A minibinder for a Rhodobacterales hydrogenase maturation protease

The target is a hydrogenase maturation protease from Rhodobacterales: MTLLIGYGNPGRGDDGIGPAFAHWAEAQALPGLTVISDFQLKVEHAIQISEASQVIFVDACIGADRPVTLEPLAPSPSARIDSHSLHPSTVLGLTQLLFDATPPAFILAIAGTSFEMLHDGLSDTAQRNIDIAQTHFLRWFHDAQVTERPTPVEKGSFPAPG

The starting binder is an 87-residue miniprotein: SDELIEELEEVVEAFEEAAEELIERLERRGRSREEIRAIRILQRPVRRKFRELMRELRRDPGDPETRELARIFINFVKVKVEDYRSR

Predicted starting complex, target first:
């Protein structure tokens, strides 16, 4: 099964992108998708990751050149552990360390404008970029799944994941 | 005389103690079963990796790859001990 982890703090403006995307993804009720939403990445996420066929992290970024990117992510040495929060590649490294598991992993980065302490709420830019990311995610998810209804050839097909 | 093995044993013992003490505090505070389960769920993977590292270190004490993995594991467990003790 595919695991989606959306993380970030909804009380810090566009740092709420990850949880907002996770909420949307959960509402789609897609077969084969498990959704986790959290304020930050934690070591305990390595447990769910170790049991997944693949994992996608949904992350907010500031100052990105592109509104949305979806890229493969490699595990990184876990020698650098930040006591405040973990990077996705560090959580993957811990998954490999603790469980000898290296599922295919991806990061869906969605550009926002600011992480300043505000009321709950996303900027207009973040919301538009979330909408773009939804299209990228659905294409990626359908390409990655063992689907019961393959994409019809006559109407075109989505590219295979690269 | 192998300080790495001693440190590995000490840090895992500290982890088990810190986890159980935190669980007791959370129970006294009336915290949810979900929150307590999140602490318990790491105990088995940590014990399993500890046993694997100890087995490999006994078989080939000088293997640099196993020694490096053990140091990374020790550092991770120390961070969790500090986390549990602070909560």
């Amino acid at each position: 099964m595919t695991l989606l982890i959306g993380y970030g703090n909804p009380g810090r403006g566009d740092d709420g992108i990850g949880p907002a995307f996770a909420h949307w993804a959960e509402a789609q009720a897609l077969p084969g998708l498990t959704v986790i939403s959290d304020f930050q990445l934690k070591v305990e996420h390595a447990i769910q990751i170790s049991e997944a066929s693949q994992v996608i992290f949904v992350d907010a970024c500031i100052g990105a050149d592109r509104p949305v990117t979806l890229e493969p992510l490699a595990p990184s040495p876990s020698a650098r552990i930040d006591s405040h929060s973990l990077h996705p590649s560090t959580v993957l490294g811990l998954t490999q360390l603790l469980f000898d598991a290296t599922p295919p992993a991806f990061i869906l980065a969605i550009a926002g404008t600011s992480f300043e302490m505000l009321h709950d709420g996303l900027s207009d830019t973040a919301q538009r970029n979330i909408d773009i990311a939804q299209t990228h995610f659905l294409r990626w998810f359908h390409d990655a799944q063992v689907t019961e209804r393959p994409t019809p050839v006559e109407k075109g097909s989505f590219p295979a994941p690269g | 005389s192998d300080e790495l093995i001693e440190e590995l044993e000490e840090v895992v013992e500290a982890f088990e103690e810190a986890a159980e003490e935190l669980i007791e505090r959370l129970e006294r505070r009336g915290r949810s079963r979900e929150e307590i389960r999140a602490i318990r769920i790491l105990q088995r993977p940590v014990r399993r990796k500890f046993r694997e590292l100890m087995r490999e270190l006994r078989r080939d004490p000088g293997d640099p790859e196993t020694r490096e993995l053990a140091r990374i594991f020790i550092n991770f467990v120390k961070v969790k001990v500090e986390d549990y003790r602070s909560r």

The site on the target combines hydrophobic helical residues (Val43, Ile47, Leu94, Leu97, Leu98, Phe99), the acidic Glu44 and Asp100, and a loop running from Ser76 to Ile81. The binder meets it with its second helix (Ile41, Leu42, Pro45, Lys49) and its third (Phe73, Phe76). All structures here are models, and all binding outcomes are predictions drawn from them. Each design mutates the best so far, called the incumbent, and is compared with it.

Checked by computation, Phe76Met looks like a large downgrade. The binder's ring lies against target Val43, Ile81, Leu94 and Leu98, whereas the methionine variant cannot be placed reliably. The starting interface may depend on this broad, rigid side chain.

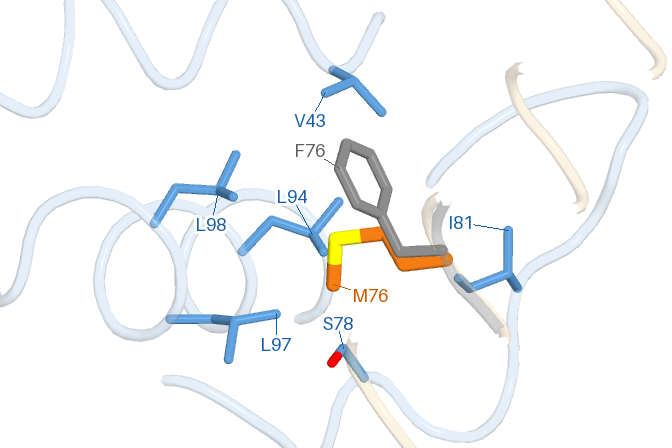
Phe76Met laid onto the earlier pose near target Val43, Ile81, Leu94 and Leu98, with the old side chain gray, the new orange and target residues blue. In every panel, a dashed line is a polar contact in that particular model; a bond that most other predictions lack is treated as absent in the text.

For Pro45Leu with Phe76Tyr, predicted binding moves sharply downward. Binder Pro45 rests on target Phe99, and leucine adds bulk there, while tyrosine brings a hydroxyl to the hydrophobic patch around Phe76. No dependable complex emerges, and either mutation could be responsible.

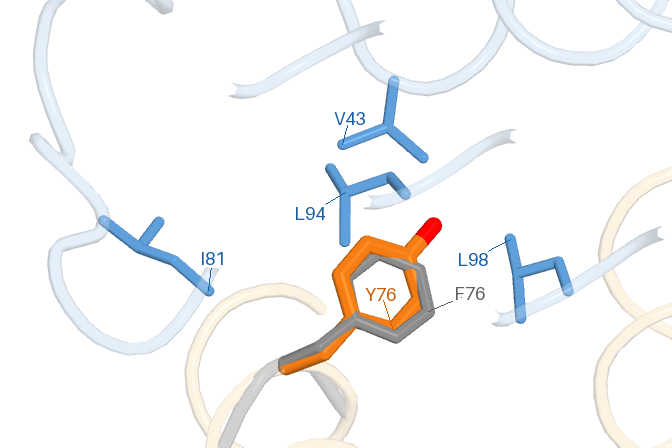
Phe76Tyr laid onto the earlier pose near target Val43, Ile81, Leu94 and Leu98.

Arg40Lys is predicted to preserve affinity. Neither side chain at this second-helix position keeps in contact with the target, and the positive charge is conserved. The starting design remains the incumbent.

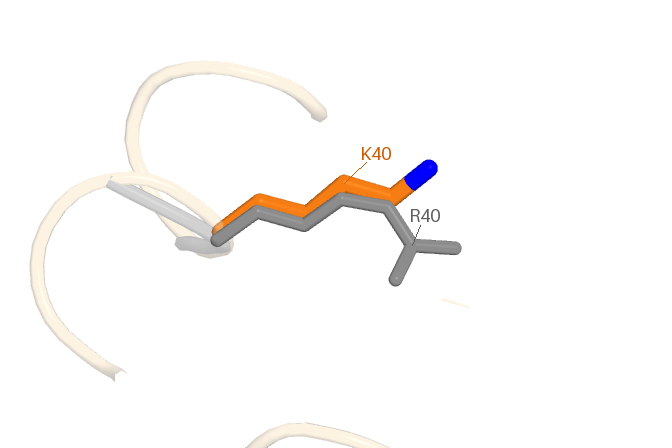
Arg40Lys, with no target residue near enough to draw.

Ile72Phe improves modeled binding. On the binder's third helix, isoleucine only grazes target Ser78 and Leu97, but phenylalanine settles against Ile81, Gly93, Leu94 and Leu97. The larger ring plausibly fills vacant hydrophobic space, helped by glycine's lack of a side chain. Binder Lys49 and Leu69 also close on target Leu97, and binder Lys80 on Val43. This design becomes the incumbent.

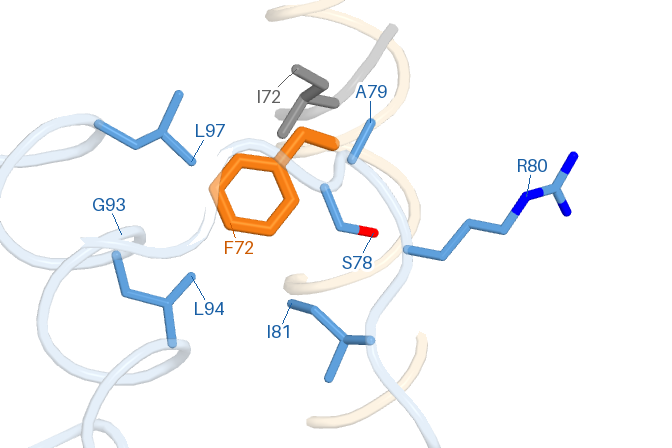
Ile72Phe beside target Ile81, Gly93, Leu94 and Leu97.

Phe76Ser, once modeled, looks like a wash. Serine gives up the ring's contacts with target Val43, Leu94 and Leu98, merely brushing Ile81 and Leu94. The contacts do not explain why this is tolerated when methionine is not, although Phe72, now present, may share the anchoring. Phe76 stays.

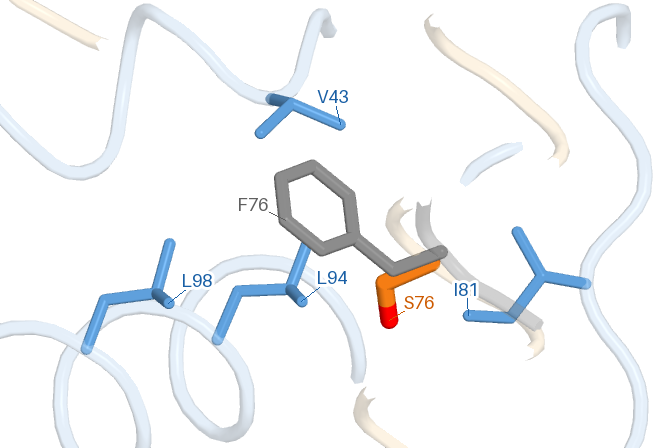
Phe76Ser near target Val43, Ile81, Leu94 and Leu98.

With Lys49Phe, the predicted direction is steeply downward. The binder's lysine lies along target Leu97, hydrogen-bonds to its backbone and forms a salt bridge with Asp100. Phenylalanine can supply neither polar interaction, which may be why the model finds no convincing arrangement.

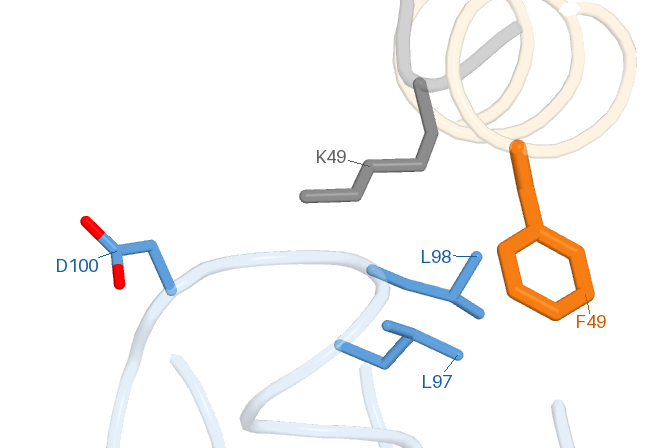
Lys49Phe near target Leu97, Leu98 and Asp100.

Arg48Phe is expected to leave affinity about where it is. The binder's arginine skims target Leu98 and Phe99, and the ring makes no lasting contact, so it apparently points too far from the site to help. Binder Val79 reaches target Ser83, to no evident benefit, and the incumbent stands.

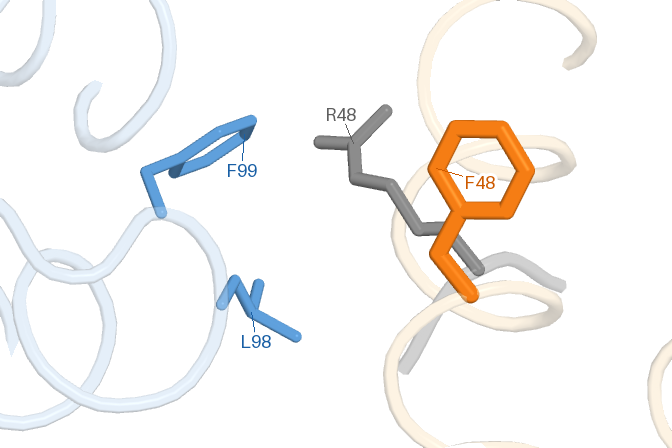
Arg48Phe near target Leu98 and Phe99.

Pro45Trp with Asn75Glu greatly weakens predicted binding. Binder Pro45 adjoins target Phe99 and binder Asn75 adjoins Ile81, but the double mutant has no trustworthy placement. Tryptophan may be too large for the proline's space, though this design cannot separate crowding from the added charge.

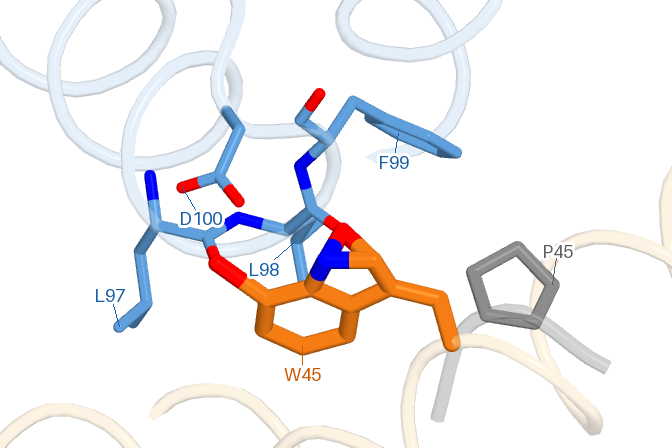
Pro45Trp near target Leu97, Leu98, Phe99 and Asp100.

In the calculation, Leu42Phe looks like an upgrade. The ring keeps the binder leucine's contacts with target Val43, Glu44 and Ile47 and extends to Leu98. Covering more hydrophobic surface is the likely benefit, and the new incumbent carries Phe42 alongside Phe72.

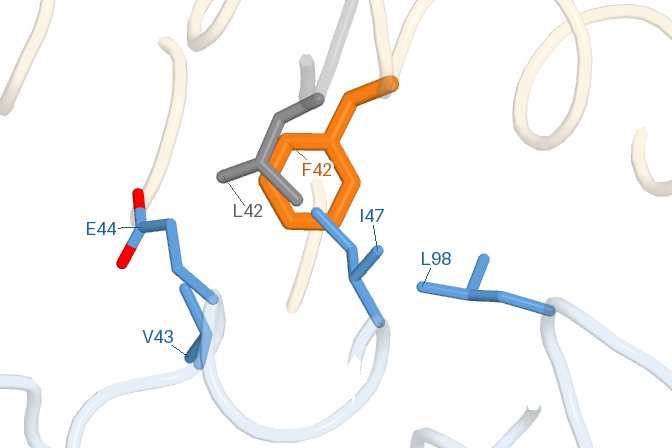
Leu42Phe beside target Val43, Glu44, Ile47 and Leu98.

For Ile41Lys with Asn75Glu, predicted binding moves in neither direction. Binder position 41 loses touch with target Ile47, while position 75 trades its contact and backbone hydrogen bond with target Ala79 for a contact with Ile81. Neither mutation is kept. Glutamate's acceptance here casts suspicion on Trp45 in the earlier pair, although the background differs.

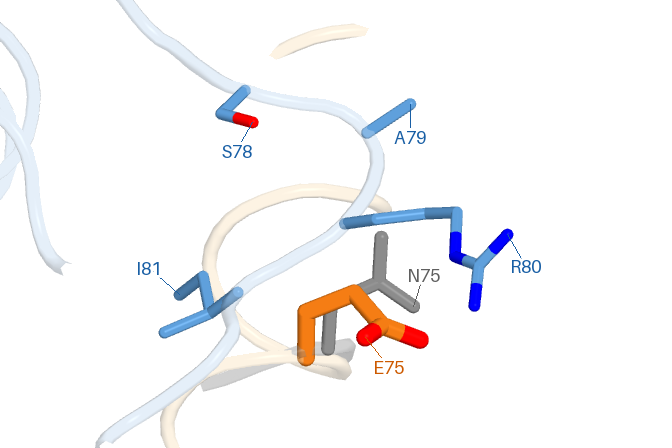
Asn75Glu beside target Ser78, Ala79, Arg80 and Ile81.

Asn75His is predicted to reduce affinity. Histidine retains the hydrogen bond to the target's Ala79 backbone, adds one to the Ile81 backbone and leans on Ile81 instead of Ala79. These contacts do not account for the loss, a reminder that an added hydrogen bond need not help. Asn75 stays.

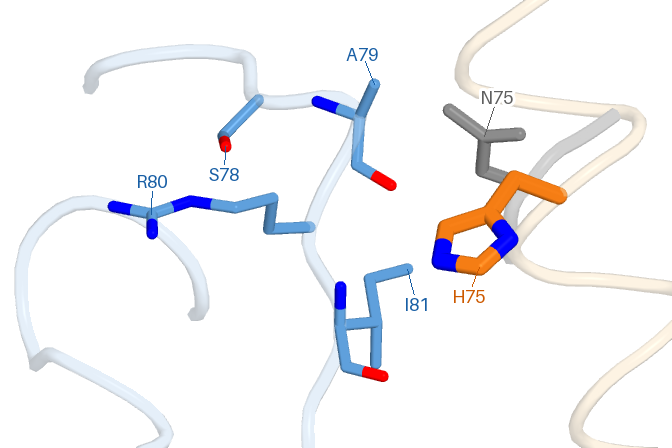
Asn75His beside target Ser78, Ala79, Arg80 and Ile81.

Pro45Ala strengthens computed binding. Alanine touches target Leu98 and Phe99 just as proline does in the incumbent. Elsewhere, binder Ile41 gains target Phe99 and binder Phe72 leaves Thr90. Alanine restores the backbone amide hydrogen that proline lacks, so it probably regularizes the second helix while staying small, unlike leucine and tryptophan in the failed pairs. Ala45 joins the incumbent.

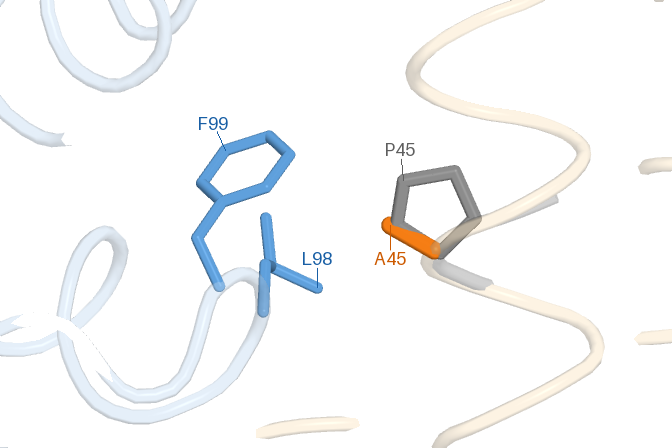
Pro45Ala beside target Leu98 and Phe99.

When simulated, Ala38Ser looks like an even trade. The binder's alanine lightly touches target Ile47, and serine lightly touches both Ile47 and Glu44. The hydroxyl finds no hydrogen-bond partner on the target, and alanine is retained.

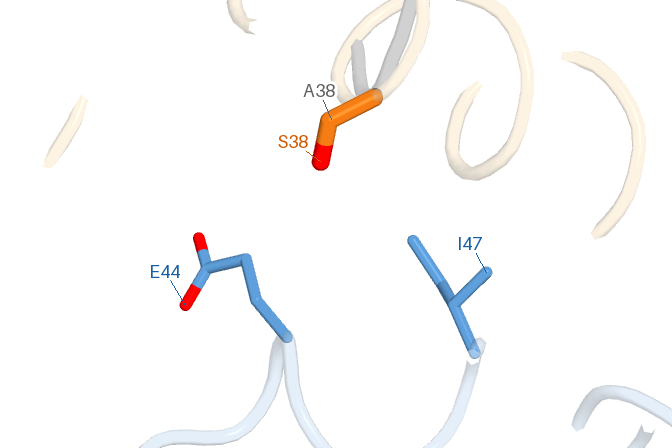
Ala38Ser near target Glu44 and Ile47.

With Leu69Arg, predicted binding holds level. Both side chains on the binder's third helix only just reach target Leu97, so the new charge can presumably remain in solvent. The incumbent is unchanged.

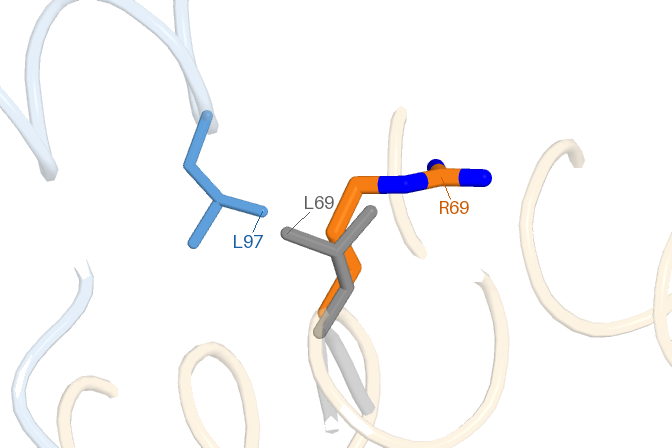
Leu69Arg near target Leu97.

Glu68Arg is expected to maintain affinity. The binder's glutamate stands clear of the target, arginine just brushes Pro77, and binder Leu69 settles onto target Leu97. Without a charged partner, the reversal seems to matter little, and it is not adopted.

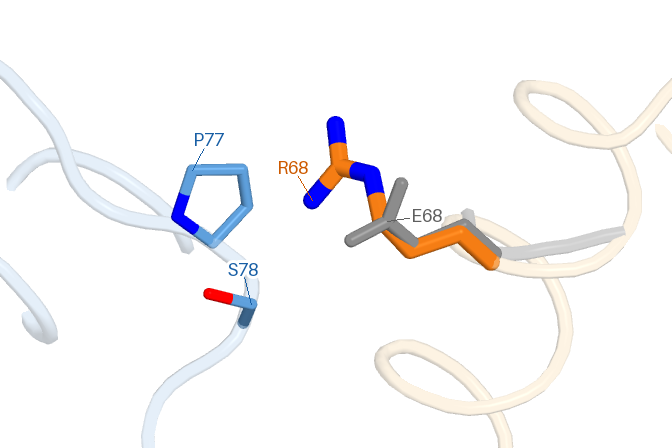
Glu68Arg near target Pro77 and Ser78.

Phe42Leu with Lys80Met improves predicted binding. Back as leucine, binder position 42 keeps target Val43, Glu44, Ile47 and Phe99 but releases Leu98. Methionine forfeits the lysine's salt bridge with target Glu44, keeps Val43 and reaches Leu94 and Leu98.

The binder also shifts. Its Ala38 and Ile39 meet target Glu44, and its Val46 meets Leu98 as Ala45 leaves it. Binder Lys49 loses its hydrogen bond to Leu97, and binder Glu52 escapes the like charge of target Asp100. Methionine may take over hydrophobic surface that Phe42 covered, but neither mutation is tested alone on this background. Both are kept.

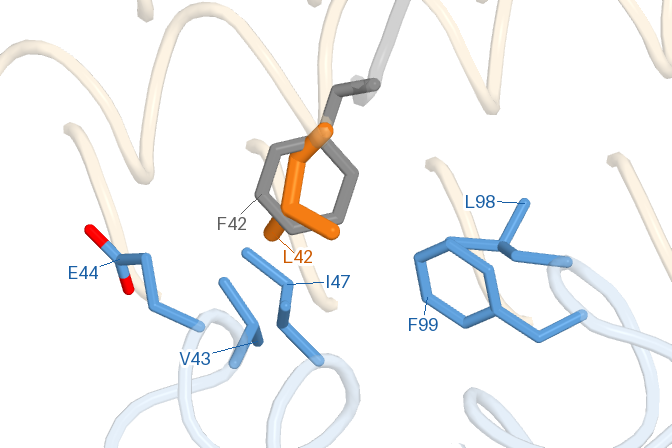
Phe42Leu beside target Val43, Glu44, Ile47, Leu98 and Phe99.

The best design overall carries Pro45Ala, Ile72Phe and Lys80Met, has a confidently modeled interface, and is predicted to bind far better than the start: SDELIEELEEVVEAFEEAAEELIERLERRGRSREEIRAIRILQRAVRRKFRELMRELRRDPGDPETRELARFFINFVKVMVEDYRSR

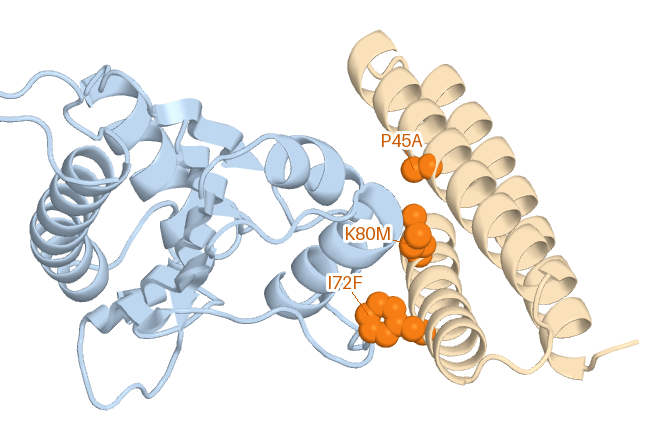
The final complex, with the target pale blue, the binder pale orange and side chains that differ from the start as orange spheres.

The predictions favor a binder that covers the target's hydrophobic patch from both helices. On the third helix, they favor phenylalanine at 72, which ends up against target Pro77 and Leu97, supported by binder Phe73. Phe76 spreads across target Thr90, Gly93, Leu94 and Leu97, although serine is tolerated there in a design with Phe72. Methionine suits position 80, facing target Val43, Leu94 and Leu98, at least when paired with Leu42. On the second helix, they favor a hydrophobic residue at 42 (phenylalanine with Lys80, or leucine with Met80) and a small, helix-forming alanine at 45 against target Phe99.

At the polar rim, the models favor keeping binder Lys49 for its salt bridge to target Asp100, and Asn75 rather than histidine beside the Ala79 backbone. They argue against phenylalanine at 49, methionine at 76 in the starting context and, less certainly, bulky residues at 45. The substitutions tried at binder positions 38, 40, 48, 68 and 69, on or beyond the edge of the interface, bring no predicted gain.